The target is a GCN5 family acetyltransferase from Microvirga.

Target sequence: MSDLLVSIRHAKSDDADALSKVFEEAWREAYLGIIPGLTLDKMISRRSRRWWRSTVSRGRPLVVLDMGQGAVGYASYGRCRDRSLPANGEIDELYLLPEYQGIGLGRRLFKAVRNDLRHRELERIAIWALEENERACAFYEGMGGQRIARVDERIGGAPLSKVAYLFR

Starting binder sequence: MDFEFENYDEIVEYAIESIREYKRNGGSRDDLLDLMDYLDELGEEFESSFGGDEDEFFDLLLDSMDDDLFDFLDRMLFYPFRI

All structures and outcomes here are computed, not measured, with each effect judged by comparing predicted interfaces.

## Step 1

What does Leu33→Arg/Phe70→Tyr/Phe81→Val do to the starting binder?

Prediction: It is far inferior by the score and is discarded. Originally, Leu33 rests against target Ile155, Phe70 covers target Trp51, Ser54, Thr55 and Arg58, and Phe81 nestles among target residues including Trp27, Tyr31 and Met43. The variant cannot be placed reliably on the target. Disrupted nonpolar packing is a plausible cause, but no single substitution can be blamed.

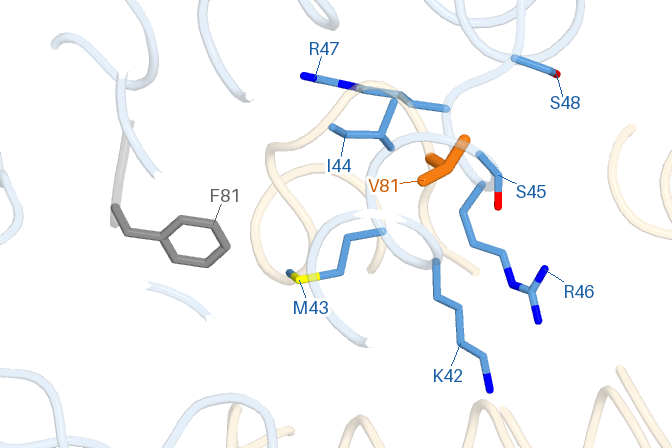
Phe81→Val near target Met43, Arg46 and Arg47, with the variant overlaid on the earlier pose (old side chain gray, new orange, target blue). Throughout, dashed lines are the polar contacts of just the one model drawn; only those that persist from model to model count as bonds in the text.

## Step 2

How does the starting binder fare with Asp37→Tyr/Asp40→Ser/Ile83→Val?

Prediction: It comes out far behind, so the starting design stays. Both aspartates originally form salt bridges with target Lys42, and Asp40 also pairs with Arg46. The terminal Ile83 touches target Leu94, Ala136 and Tyr140. These substitutions remove charge and shorten a nonpolar side chain, but the modelled arrangement is too uncertain to show which matters.

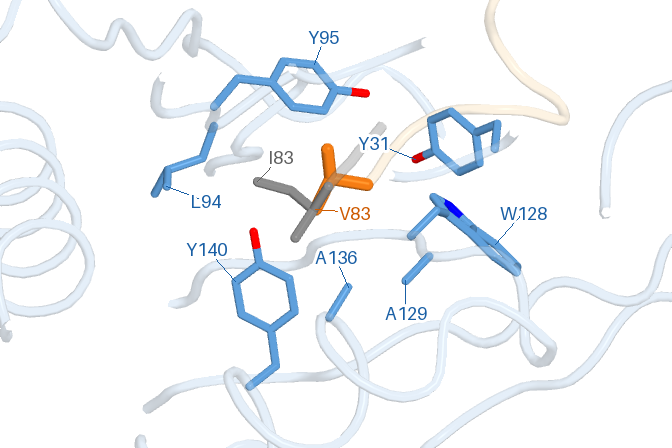
Ile83→Val near target Leu94, Ala136 and Tyr140.

## Step 3

What happens with Asp40→Ile alone?

Prediction: It is advantageous and gives the best design so far. This position in the binder's second helix trades salt bridges with target Lys42 and Arg46 for packing against Arg46, while binder Asp55 gains contact with target Arg50. Arginine has a hydrocarbon stretch below its charged tip, which may suit isoleucine. The lost salt bridges appear dispensable.

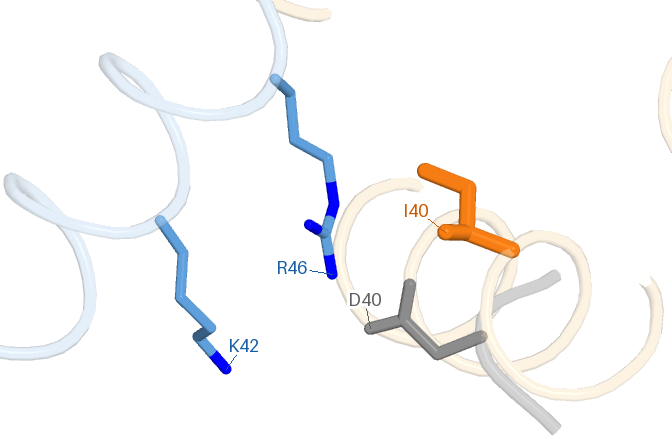
Asp40→Ile beside target Lys42 and Arg46.

## Step 4

What is the effect of Leu62→Tyr in the binder's third helix?

Prediction: It is expected to hurt badly and is dropped. Leucine lies against target Arg50 and Trp51. Tyrosine keeps the Trp51 contact and hydrogen-bonds to the target's Arg46 backbone, but leaves Arg50. Farther away, binder Arg29 and Asp30 lose packing on target Glu153 and Ile155. The larger ring may fit poorly enough to disturb the wider interface.

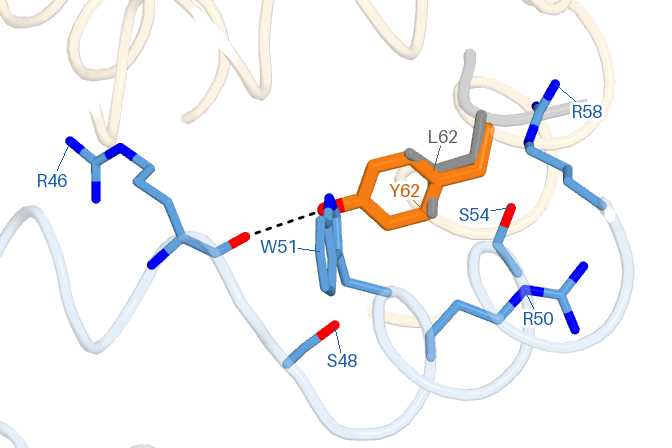
Leu62→Tyr among target Arg46, Arg50, Trp51 and Arg58.

## Step 5

How does Phe70→Tyr fare alone in the binder's fourth helix?

Prediction: It is inferior by the score and is not kept. The ring still covers target Trp51, Ser54, Thr55 and Arg58, and tyrosine adds hydrogen bonds to Trp51 and Thr55. Binder Asp67, however, stops packing against target Arg58. The new bonds may not repay the cost of taking a hydroxyl out of water.

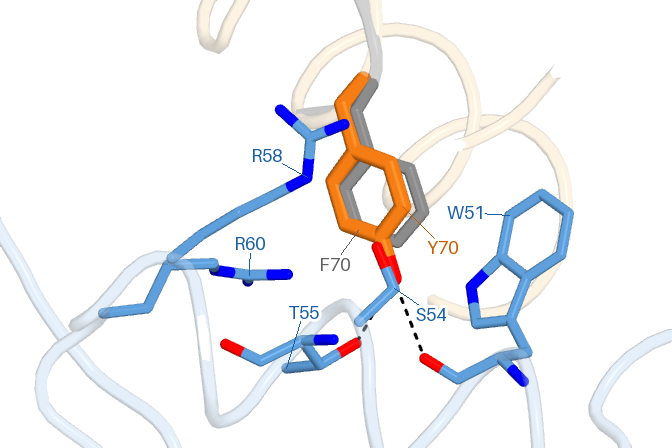
Phe70→Tyr beside target Trp51, Ser54, Thr55 and Arg58.

## Step 6

What follows from Phe58→Leu/Asp63→Glu/Tyr79→Ser in the binder?

Prediction: The set is expected to help, and all three substitutions join Ile40 in the best design so far. Leu58 keeps the contact with target Arg50 but gives up Trp51. Position 63 has no lasting contact before or after. Tyr79 hydrogen-bonded to target Glu90 and lay against Trp128, whereas serine only grazes Asp92.

Binder Phe81 now reaches target Trp128, binder Arg82 reaches Val151, and binder Leu62 adds Ser54. Smaller side chains may let their neighbours settle better, though the credit belongs to the set.

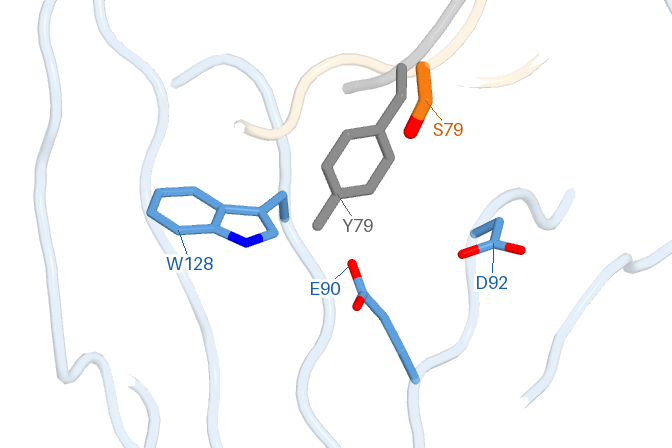
Tyr79→Ser near target Glu90, Asp92 and Trp128.

## Step 7

How does this binder respond to Glu45→Ala/Phe70→Tyr/Ile83→Ser?

Prediction: The combination is tolerated, scoring about the same, and is not adopted. Positions 45 and 83 make no persistent target contact in either version. Tyr70 again adds hydrogen bonds to target Trp51 and Thr55, while binder Asp67 loses packing on Arg58. The contacts do not explain why this outcome differs from step 5.

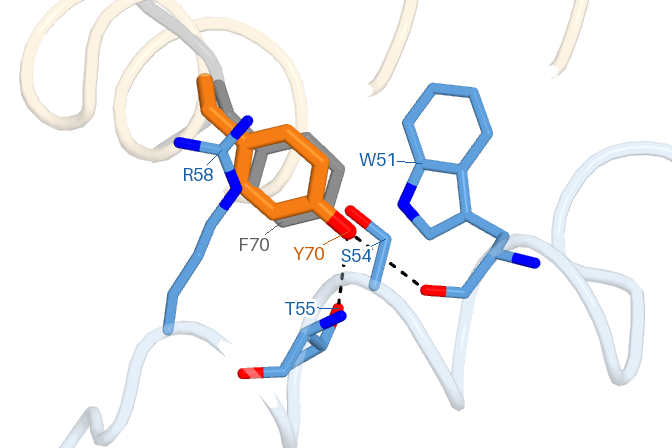
Phe70→Tyr against target Trp51, Ser54, Thr55 and Arg58.

## Step 8

What does Leu33→Arg do by itself in the binder's second helix?

Prediction: It destabilizes the modelled complex, so leucine stays. Leu33 now only brushes target Thr39 and Met43, and arginine finds no stable partner. Nearby, binder Arg29 loses its packing on target Glu153 and Ile155. The harm may be indirect, with added positive charge unsettling a helix that faces target Lys42 and Arg46.

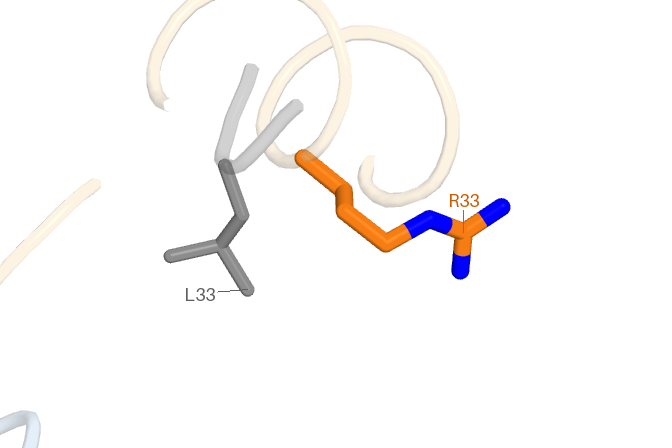
Leu33→Arg with the old binder overlaid on the new pose and no target residue close enough to draw.

## Step 9

Where does Phe70→Arg/Phe78→Tyr/Phe81→Val leave the binder?

Prediction: It comes out behind and is set aside. Arg70 hydrogen-bonds to target Trp51, Ser54 and Thr55, but loses the ring's packing there and brings positive charge near Arg58. Tyr78 stays against target Phe23, Trp27, Met43 and Arg47 and bonds to the Met43 backbone, but loses Arg46 and Trp51. Position 81 leaves target Glu90 and Trp128 for Glu153. Together, the new polar contacts seem a poor exchange for aromatic packing.

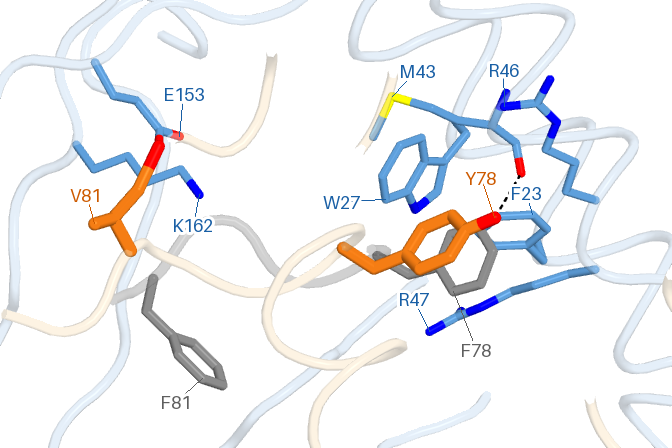
Phe78→Tyr and Phe81→Val near target Phe23, Trp27, Met43 and Glu153.

## Step 10

What comes of Arg75→Phe in the binder's fourth helix?

Prediction: It is damaging and is not carried forward. Arginine forms salt bridges with target Glu90 and Asp92, despite lying against the like-charged target Arg81. Phenylalanine keeps only the Arg81 contact, and binder Asp74 loses its salt bridge with target Arg60. Relieving the repulsion apparently does not make up for leaving the acidic residues without this polar partner.

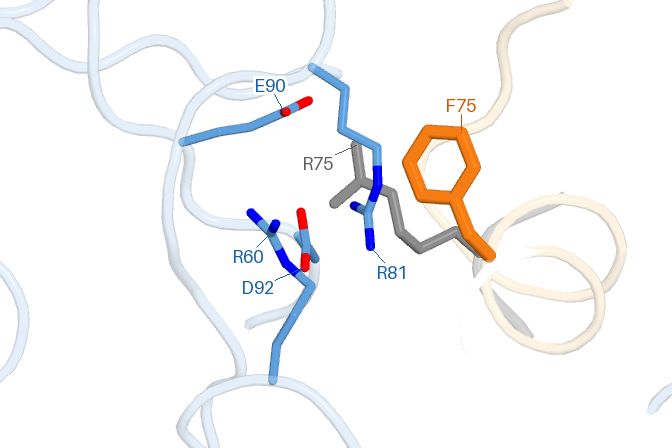
Arg75→Phe near target Arg60, Arg81, Glu90 and Asp92.

## Step 11

How does Asp30→Ile play out in the binder's second helix?

Prediction: It is expected to hurt, so aspartate is retained. Asp30 touches target Ile155 and hydrogen-bonds to the backbone of Gly156 and Gly157. Isoleucine cannot make those bonds and loses contact, while binder Arg29 slips off Ile155. Unlike Asp40, this aspartate seems to serve as an anchor.

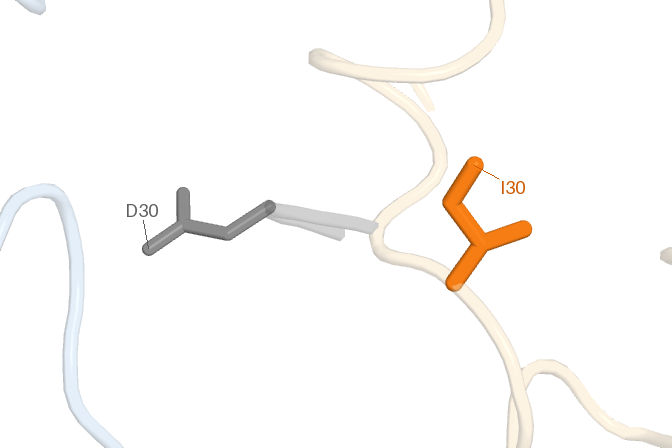
Asp30→Ile with the old binder overlaid on the new pose and no target residue within drawing range.

## Step 12

What is the result of Arg29→Glu/Arg75→Gln/Arg82→His in the binder?

Prediction: The variant is far inferior by the score and is discarded. Beforehand, Arg29 pairs with target Glu153, Arg75 pairs with Glu90 and Asp92, and Arg82 touches Val151. No dependable complex emerges afterwards. Lost salt bridges and a negative charge facing Glu153 could be responsible, but the effects cannot be separated.

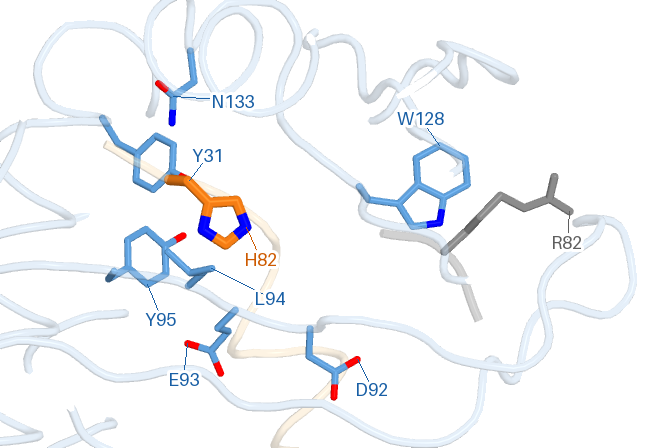
Arg82→His near target Asp92, Glu93 and Trp128, with the variant overlaid on the earlier pose.

## Step 13

What does Leu58→Gly/Leu62→Asp/Asp67→Tyr mean for the binder?

Prediction: It strongly destabilizes the modelled complex and is dropped. Gly58 hardly reaches target Arg50, Asp62 gives up the leucine's contacts with Arg50, Trp51 and Ser54, and Tyr67 loses the salt bridge with target Arg58. Glycine also tends to loosen helices. Together, the substitutions probably undo much of the hold on this target helix.

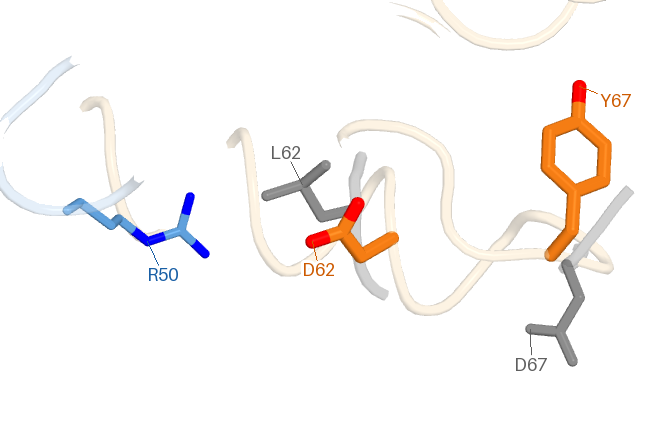
Leu62→Asp and Asp67→Tyr with target Arg50, the old binder overlaid on the new pose.

## Step 14

How does the binder take Arg75→Tyr?

Prediction: It comes out about level, and the best design so far keeps arginine. Tyrosine gives up the salt bridges but lies against target Arg81, Glu90 and Asp92 and hydrogen-bonds to Glu90. Since phenylalanine fell behind here, the hydroxyl probably matters, supplying a polar partner without repelling target Arg81.

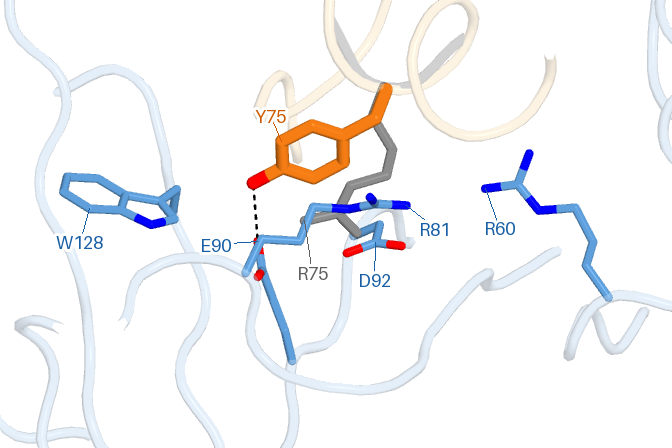
Arg75→Tyr beside target Arg81, Glu90 and Asp92.

## Step 15

What happens to the binder with Leu62→Met/Phe70→Met/Phe81→Val?

Prediction: The set is highly damaging and is not kept. Met62 retains only target Trp51, and Met70 only Arg58. Position 81 moves from target Glu90 and Trp128 toward Trp27, Tyr31 and Ile35, and the whole binder shifts. All three replacements are nonpolar, suggesting that shape matters as well as hydrophobicity.

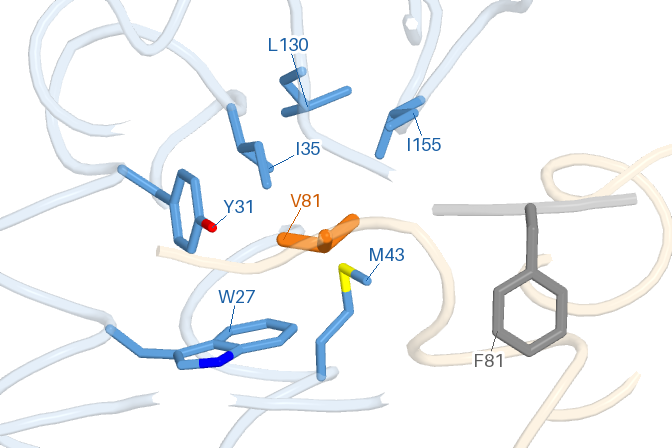
Phe81→Val near target Trp27, Tyr31 and Ile35, with the old binder overlaid on the new pose.

## What this target wants

The best design overall comes from step 6 and carries Asp40→Ile/Phe58→Leu/Asp63→Glu/Tyr79→Ser. It is superior to the start by the score, and its interface is predicted with confidence.

Final binder sequence: MDFEFENYDEIVEYAIESIREYKRNGGSRDDLLDLMDYLIELGEEFESSFGGDEDEFLDLLLESMDDDLFDFLDRMLFSPFRI

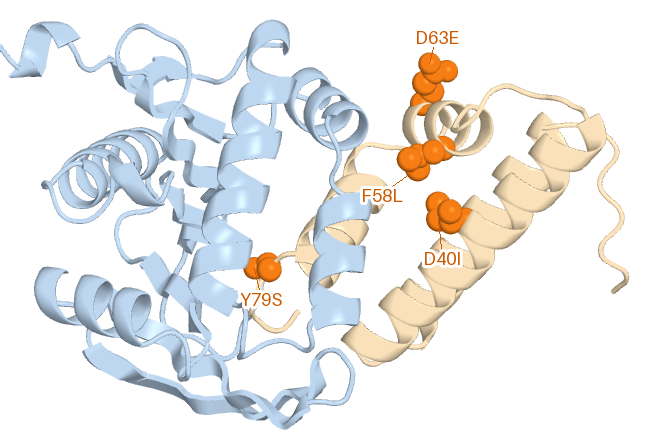
The final complex, with the target pale blue, the binder pale orange and side chains that differ from the start as orange spheres.

The predictions favor a nonpolar core around target Trp51, made of binder Leu62, Phe70, Leu73, Leu77 and Phe78, with Phe78 also reaching target Phe23, Trp27 and Met43. Binder Phe81 adds a ring against target Trp128. Phe78 and Phe81 were changed only in combinations, so their individual importance is less certain.

Around this core, the favored design matches charges. Binder Asp37, Asp55, Asp59, Asp67 and Asp74 meet the target's lysine and arginines, while binder Arg29 meets target Glu153. Position 30 favors aspartate for bonding to the target's glycine loop, and position 75 favors a hydrogen-bond donor, arginine or tyrosine, for target Glu90. Position 40 does better with isoleucine than aspartate.

The predictions argue against tyrosine at binder position 62, arginine at 33, isoleucine at 30 and phenylalanine at 75. Extra hydrogen bonds from tyrosine at 70 bring no predicted gain, and combinations that strip away core packing or several salt bridges are best avoided.